Mutating a minibinder against a DinB-like protein

The target is a DinB-like domain-containing protein from Gammaproteobacteria bacterium RBG_16_66_13: MSEASHLADALLGLYSAPDHGWFVPITVSTAGLEPEQAARVPSPRFNSVWGTVNHVRFWQEYGFFRLQGQEVDRVALGADDGWPPPPELPDRAAWETDLQRALDSNRSLADLVAAFRDSDLGEPYASGRPARYQLIQGIIAHNSYHSCEIISIRHMLGLWLERT

The starting design is a minibinder of 84 residues: GFDLFGIAQGVFEVVKDFRKLKAANPDLSDEELEELAKEQAKEAIKESSHGKYDDDDIEEIEGTDEFQAAFDNALANYSSNPDD

Structure prediction before any mutation:
């Protein structure tokens, strides 16, 4: 298997496979939340689960454009600071839409990564920028980092996650 | 406005395989292949929208700078890659 296909497999599996064994994937850490729970901020200096999902989605979409050498306006992806807010009035449809968008961006990013040749992975993703493999590894690590944050938010709110 | 990422993703899904499209349609000119790829990209965007976009929306999307930029970028990346 190519390095590109291994990175794509990692991006997918570490996001959604419930039994990969390293950490709680985002599809599991977000499971079973009502929209109002997802939007709750446990303390003024913390993110909500929903805000963290949107942040993960933002960087996956950003990576999708940048790995192809395309510029993208951060405001067009939802916020200049990379933290598109949940809606002021949380509802089930909005929560499910944003969860699906994050999942779809993970899948689309993995498909893009799998389409690279290994020689492409060592090249800067744009002039003066790191190599593509470094951006891809960064997004993979970023997803694990924020899944841990999601679990921590849930625990602070008393929204315990049972392991399955 | 229109979903920028959804447009780019739908374009990518079709154009990443442009050379396969060319091989499957050996009698089409380059211009005809591009037009076929645009039609397939529009269909991919419509399918992924789950009913959000109707045919009028899709025609409007094709006319946007966002669609054109995504399409041109994807063609540059995938249409002539002899080392594959």
């Amino acid at each position: 298997m190519s390095e590109a296909s291994h990175l794509a497999d990692a991006l997918l599996g570490l996001y959604s496979a419930p039994d990969h064994g390293w950490f709680v994937p985002i599809t599991v850490s977000t499971a079973g939340l009502e929209p109002e729970q997802a939007a709750r901020v446990p303390s003024p200096r913390f993110n909500s689960v929903w805000g963290t999902v949107n942040h993960v989605r933002f960087w996956q979409e950003y990576g999708f454009f940048r790995l192809q050498g395309q510029e993208v306006d951060r405001v067009a992806l939802g916020a200049d600071d990379g933290w598109p807010p949940p809606p002021e009035l949380p509802d089930r449809a909005a929560w499910e839409t944003d969860l699906q968008r994050a999942l779809d961006s993970n899948r689309s990013l993995a498909d893009l990564v799998a389409a690279f040749r290994d020689s492409d992975l060592g090249e800067p993703y744009a002039s003066g920028r790191p190599a593509r493999y470094q951006l891809i590894q960064g997004i993979i690590a970023h997803n694990s980092y924020h899944s841990c944050e999601i679990i921590s938010i849930r625990h602070m709110l008393g929204l315990w996650l049972e392991r399955t | 406005g229109f979903d920028l990422f959804g447009i780019a993703q739908g374009v990518f899904e079709v154009v990443k395989d442009f050379r396969k499209l060319k091989a499957a349609n050996p009698d089409l000119s380059d211009e005809e292949l591009e037009e076929l790829a645009k039609e397939q990209a529009k269909e991919a965007i419509k399918e992924s929208s789950h009913g959000k976009y109707d045919d009028d929306d899709i025609e409007e999307i094709e006319g946007t700078d966002e669609f054109q930029a995504a399409f041109d970028n994807a063609l540059a990346n995938y249409s002539s890659n002899p080392d594959d």

The site is a mostly helical surface where the target's hydrophobic Phe64, Phe65 and Leu112 lie among polar residues such as Glu61, Gln68, Gln70 and Ser108. The binder meets it with helices 1 and 4, while its tail reaches target Arg117. All structures and outcomes here are computed, with nothing measured at the bench. Each trial mutates the parent sequence, meaning the best design so far.

Problem. Binder Asn73, in helix 4, hydrogen bonds to the backbone of target Gln68 and rests against Gln70. Does Asn73 to Tyr make a weaker or stronger partner for the target?

Solution. Weaker, the prediction says, so Asn73 stays. The variant cannot be placed reliably, leaving its contacts unknown. A bulky ring may be unable to stand in for a small amide so near the target's backbone.

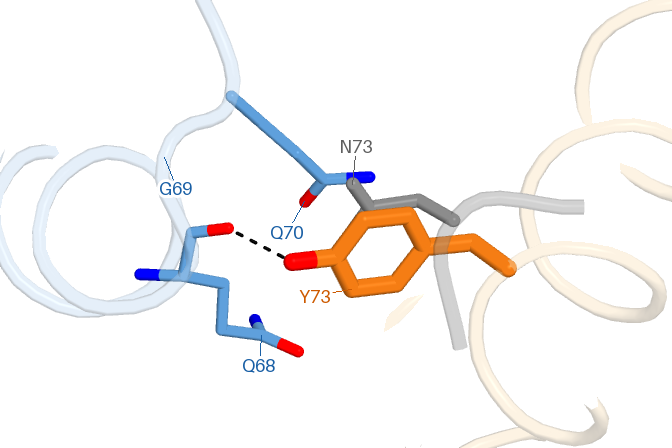
Asn73 to Tyr, with the old side chain gray, the new one orange, and target Gln68, Gly69 and Gln70 blue. Here and below, any dashes link polar atoms that lie close in one sampled model; a bond that most other predictions lack is treated as absent in the text.

Problem. Asp83, in the binder's tail loop, forms a salt bridge with target Arg117. Could Asp83 to Ser weaken the interaction?

Solution. Unlikely; it is predicted to stay similar, and the parent sequence is retained. Serine only grazes Arg117. The salt bridge probably contributes little, as is common for charge pairs on mobile ends exposed to water.

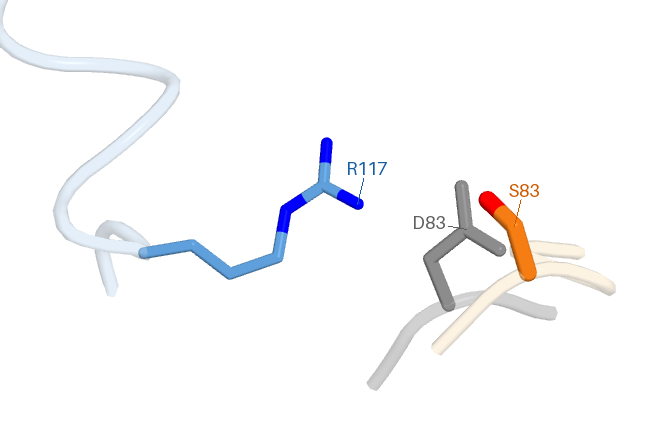
Asp83 to Ser, with target Arg117.

Problem. Binder Phe12, in helix 1, lies against target Phe64, Asp111 and Leu112. Would Phe12 to Val leave the design binding any differently from the parent sequence?

Solution. Yes, it is expected to bind more weakly, and Phe12 is kept. No dependable arrangement of the complex emerges. Valine presumably cannot cover the hydrophobic surface that the ring spans.

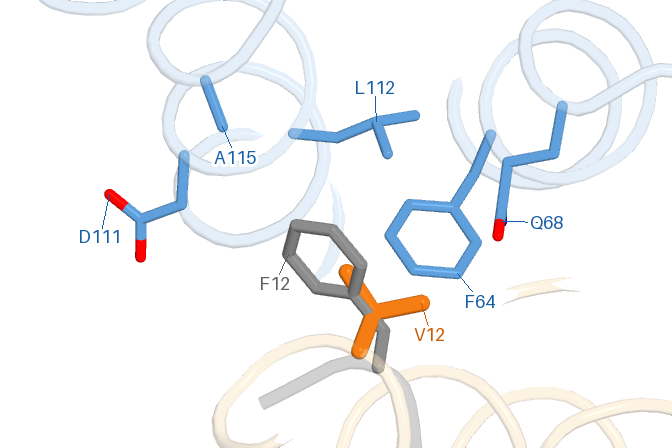
Phe12 to Val, with target Phe64, Asp111 and Leu112.

Problem. Binder Leu4, near the start of helix 1, touches target Phe65. Does Leu4 to Val make the association less stable?

Solution. No, the modelled association becomes more stable, and Val4 enters the parent sequence. Valine sits against target Ala76 instead of Phe65. Its shorter side chain, branched close to the backbone, may fit this edge of the site more comfortably.

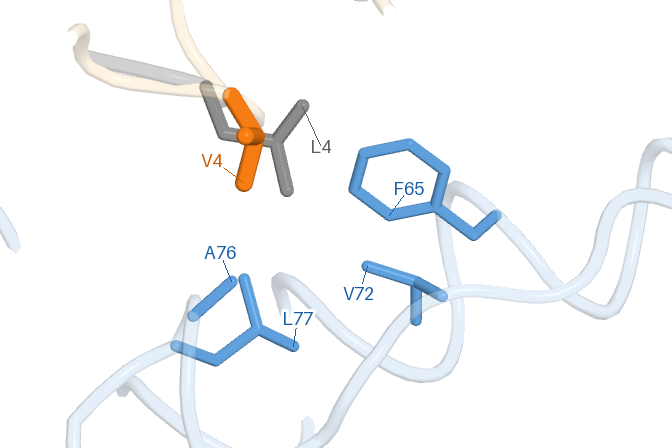
Leu4 to Val, with target Phe65, Val72, Ala76 and Leu77.

Problem. Binder Phe5, in helix 1, nestles among target Glu61, Phe64, Phe65, Ser105 and Ser108. Would Phe5 to Leu disrupt binding?

Solution. Yes, predicted binding is severely disrupted, so Phe5 remains. The variant's position on the target is too uncertain to read contacts from. Leucine is also hydrophobic, which suggests that the ring's size and flat shape matter here.

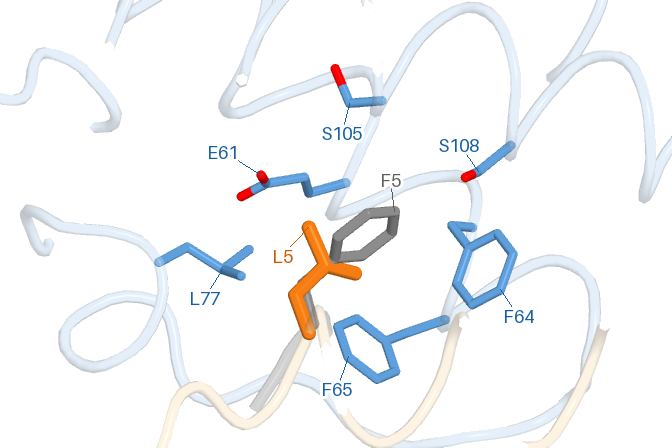
Phe5 to Leu, with target Glu61, Phe64, Phe65, Ser105 and Ser108.

Problem. In the current parent sequence, binder Phe12 touches target Ala115 as well as Phe64, Asp111 and Leu112. Is the Phe12 to Ile variant a weaker or stronger partner?

Solution. Far weaker, according to the prediction, and it is set aside. As with valine, no trustworthy placement is found. Both results suggest that a branched aliphatic side chain replaces this ring poorly, though they do not explain why the larger isoleucine suffers the greater setback.

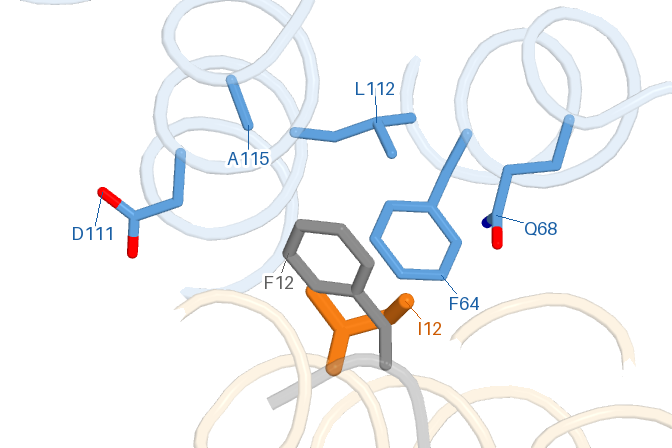
Phe12 to Ile, with target Phe64, Asp111, Leu112 and Ala115.

Problem. Binder Ala70, in helix 4, only brushes the target's Gln70. Could Ala70 to Ser weaken the interaction?

Solution. Unlikely; it is predicted to strengthen it, and Ser70 is carried forward. The serine hydrogen bonds to target Gln70. Adding a hydroxyl probably gives that amide a polar partner while demanding very little extra room.

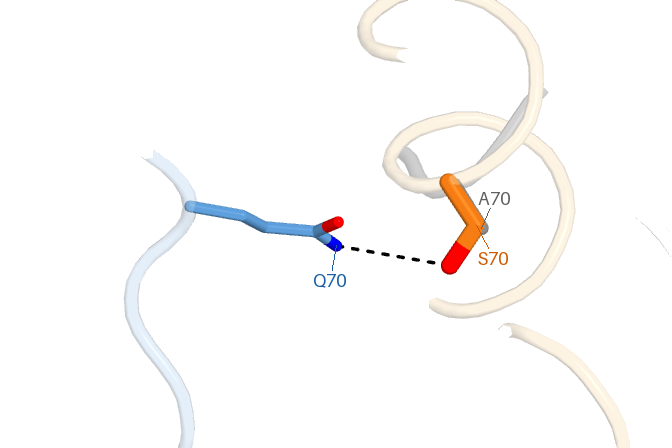
Binder Ala70 to Ser, with target Gln70.

Problem. Binder Val4 rests on target Ala76. Would Val4 to Ile change how tightly the design binds?

Solution. No, computed binding is essentially the same, so Val4 stays. Isoleucine reaches target Phe65 and Leu77 along with Ala76, yet the wider contact brings no clear benefit. Valine and isoleucine both branch at the beta carbon, unlike leucine, so that shared shape may matter more than reach.

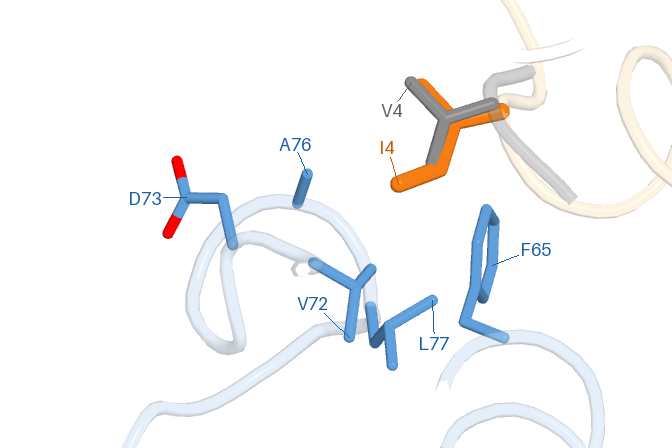
Val4 to Ile, with target Phe65, Ala76 and Leu77.

Problem. Binder Gln9, in helix 1, makes only glancing contact with target Phe64 and Ser108. Does Gln9 to Arg make the association less stable?

Solution. No, its predicted stability rises, and Arg9 joins the parent sequence. Arginine settles against target Ser108, while binder Phe12 loses its contact with target Ala115. No salt bridge appears, so the gain may come from the longer side chain lying more closely along the target's helix.

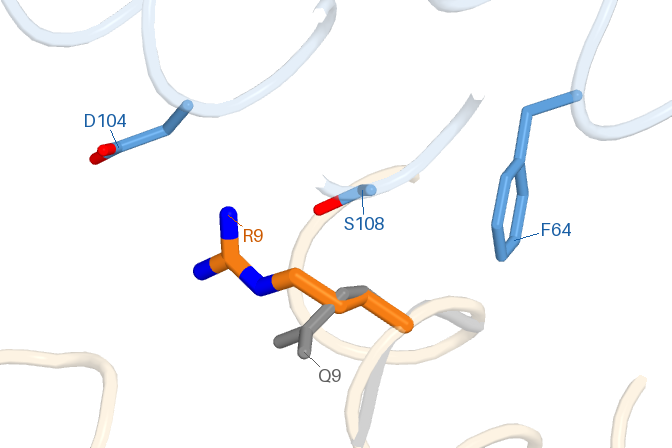
Gln9 to Arg, with target Phe64, Asp104 and Ser108.

Problem. Binder Tyr78, in helix 4, hydrogen bonds to target Gln68. Would Tyr78 to Phe disrupt binding?

Solution. No, it enhances modelled binding, and Phe78 is adopted. The ring now presses against target Gln68, Leu112, Ala115 and Phe116. Elsewhere, binder Val4 gains contact with target Phe65 and binder Phe12 regains target Ala115, while binder Asn73 loses its hydrogen bond to the target's Gln68 backbone. Removing the hydroxyl seems to let the ring settle into a largely hydrophobic patch, repaying the lost hydrogen bonds.

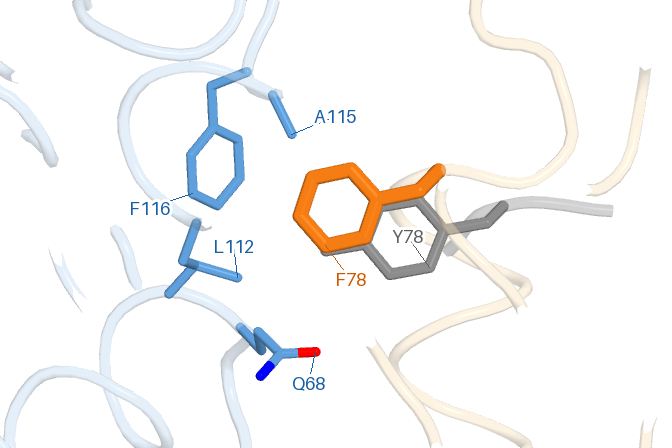
Tyr78 to Phe, with target Gln68, Leu112, Ala115 and Phe116.

Problem. Binder Ala69, in helix 4, scarcely reaches target Gln70. Does Ala69 to Glu give a weaker or stronger partner?

Solution. Neither, as far as the prediction shows, and Ala69 is retained. Glutamate lies against target Gln70, but binder Asn73 gives up its own contact with that residue. The new contact may simply replace the old.

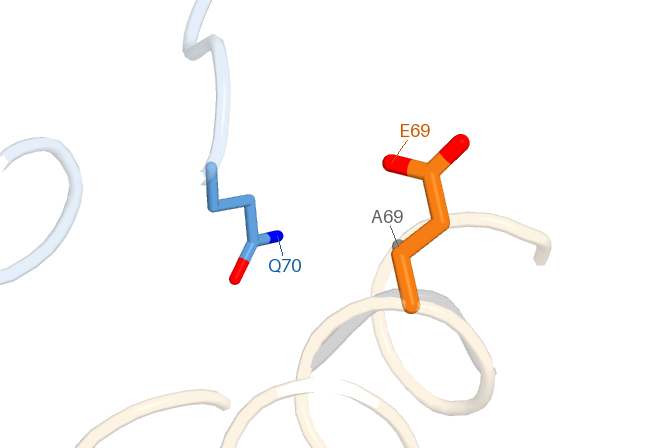
Ala69 to Glu, with target Gln70.

Problem. Pro82, in the binder's tail, has no lasting contact with the target. Could Pro82 to Asp weaken the interaction?

Solution. Unlikely; it is expected to stay similar, and the mutation is not kept. Aspartate finds no steady partner either, although binder Asn77 gains packing against target Gln68. A negative charge here apparently does little without a positive group held beside it.

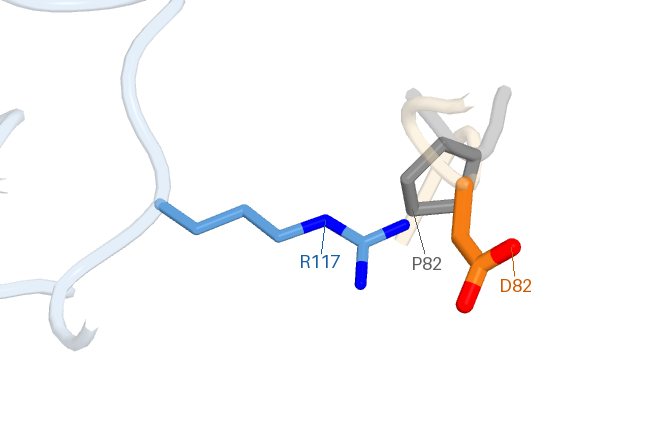
Pro82 to Asp, with target Arg117.

Problem. Binder Phe5 still touches target Glu61, Phe64, Phe65, Ser105 and Ser108. Would Phe5 to Ile leave the design binding differently from the parent sequence?

Solution. Yes, more weakly in the prediction, so Phe5 stays. Isoleucine holds on to Glu61, Phe64 and Phe65 but misses Ser105 and Ser108. It appears too short to bridge the target's helices as the ring does.

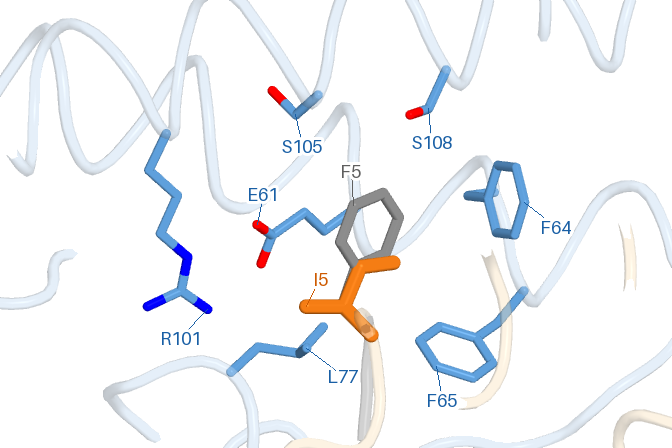
Phe5 to Ile, with target Glu61, Phe64, Phe65, Ser105 and Ser108.

Problem. Binder Phe5 spans that same patch, and the parent sequence has acquired Ser70, Arg9 and Phe78 since leucine was tried there. Does Phe5 to Leu make this association less stable?

Solution. Yes, the computed association is far less stable, and leucine is again rejected. This time its contacts can be read: it keeps target Glu61 and Phe65 but loses Phe64, Ser105 and Ser108. Binder Arg9 gains a hydrogen bond to target Ser108, while binder Val4 and Phe78 lose target Ala76 and Gln68, respectively. The ring may therefore help seat the whole interface.

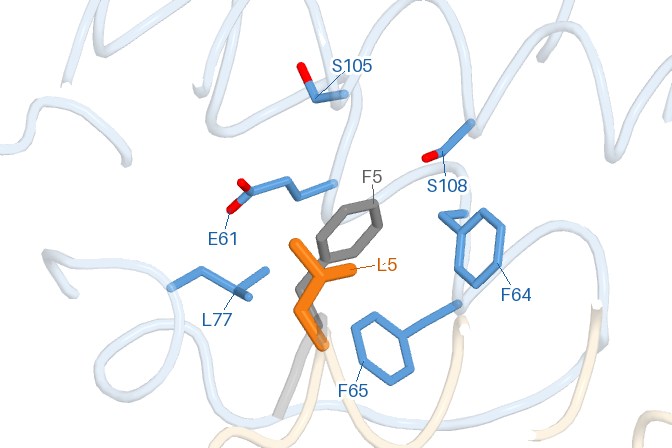
Phe5 to Leu, with target Glu61, Phe64, Phe65, Leu77, Ser105 and Ser108.

Problem. Binder Ala69 remains in faint contact with target Gln70. Would Ala69 to Tyr disrupt binding?

Solution. Yes, predicted binding suffers, and alanine stays. For all its size, tyrosine also only skims Gln70, so the contacts do not explain the loss. Since glutamate is tolerated here, the trouble may lie with a rigid, bulky ring.

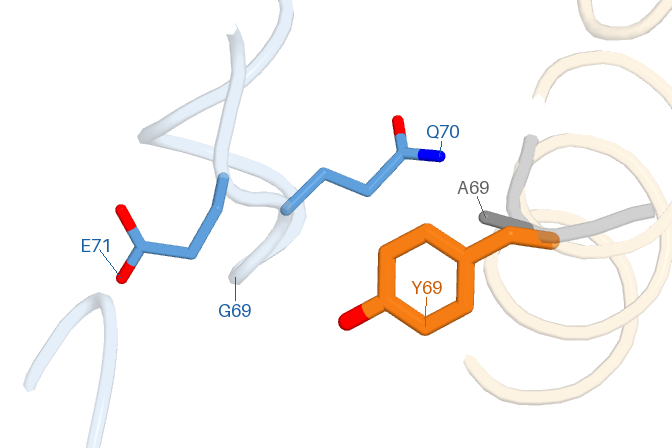
Ala69 to Tyr, with target Gly69, Gln70 and Glu71.

Problem. Binder Pro82 still has no steady hold on the target. Is the Pro82 to Ala variant a weaker or stronger partner?

Solution. Apparently neither, by computation, so the parent sequence stands. Alanine makes no persistent contact. Together with the aspartate result, this suggests that the interface does not depend on proline stiffening the tail.

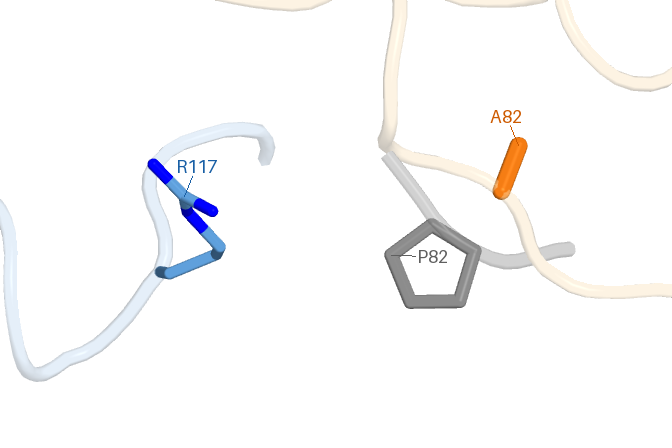
Pro82 to Ala, with target Arg117.

Problem. Asn81, in the binder's tail, lightly touches target Ala115 and Arg117. Could Asn81 to Gly weaken the interaction?

Solution. Unlikely; the modelled interaction is much the same, and Asn81 is retained. Glycine keeps only a slight touch on Arg117. If the whole side chain can go unmissed, its contacts probably carry little weight.

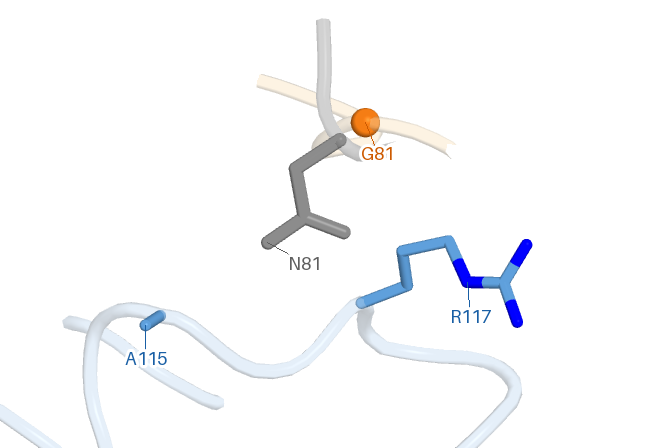
Asn81 to Gly, with target Ala115 and Arg117.

Problem. Binder Phe5 reaches from target Glu61, Phe64 and Phe65 across to Ser105 and Ser108. Would Phe5 to Thr disrupt binding?

Solution. Yes, predicted binding falls sharply, and Phe5 is kept. Threonine touches only Glu61 and Phe65. Binder Arg9 gains a hydrogen bond to target Ser108, but binder Phe78 loses target Gln68. A small polar side chain presumably leaves this space poorly filled. Threonine and leucine both lose target Phe64, whereas isoleucine keeps it, which may explain their steeper losses.

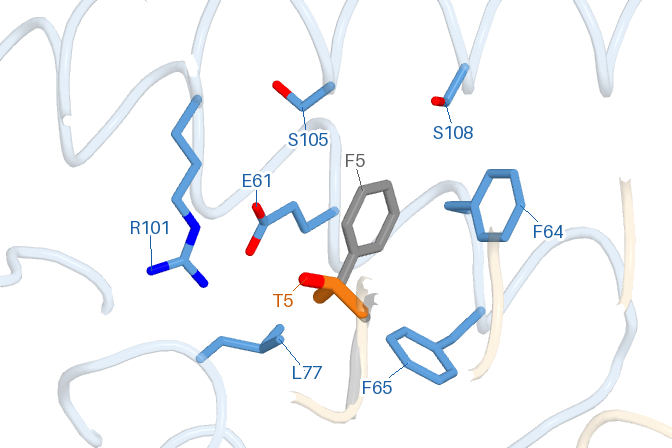
Phe5 to Thr, with target Glu61, Phe64, Phe65, Ser105 and Ser108.

The best design overall is: GFDVFGIARGVFEVVKDFRKLKAANPDLSDEELEELAKEQAKEAIKESSHGKYDDDDIEEIEGTDEFQASFDNALANFSSNPDD

It carries Leu4 to Val, Gln9 to Arg, Ala70 to Ser and Tyr78 to Phe. It is predicted to bind far better than the starting design, and its interface is modelled with confidence.

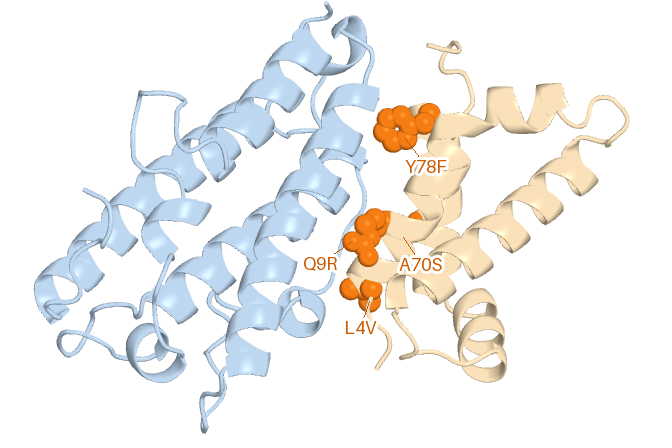
The whole final complex, with the target pale blue, the binder pale orange, and the mutated side chains Val4, Arg9, Ser70 and Phe78 as orange spheres.

What, then, does this target want from a binder? The predictions favor phenylalanine rings across its hydrophobic surface. Binder Phe5 bridges from target Phe64 and Phe65 to Ser105 and Ser108, binder Phe12 covers target Phe64 and Leu112, and binder Phe78 meets target Leu112, Ala115 and Phe116. Around these rings they favor a beta-branched hydrophobic residue at binder position 4, arginine at position 9 against target Ser108, and a small hydrogen-bonding side chain at position 70 facing target Gln70. Binder Ala8 and Asn77 also sit in the interface, though no trial tests them.

The predictions argue against smaller, nonaromatic replacements at binder positions 5 and 12, and against tyrosine at 69, 73 or 78. They are largely indifferent to the mutations tried at tail positions 81 to 83, and favor instead a close fit of helices 1 and 4 against the target.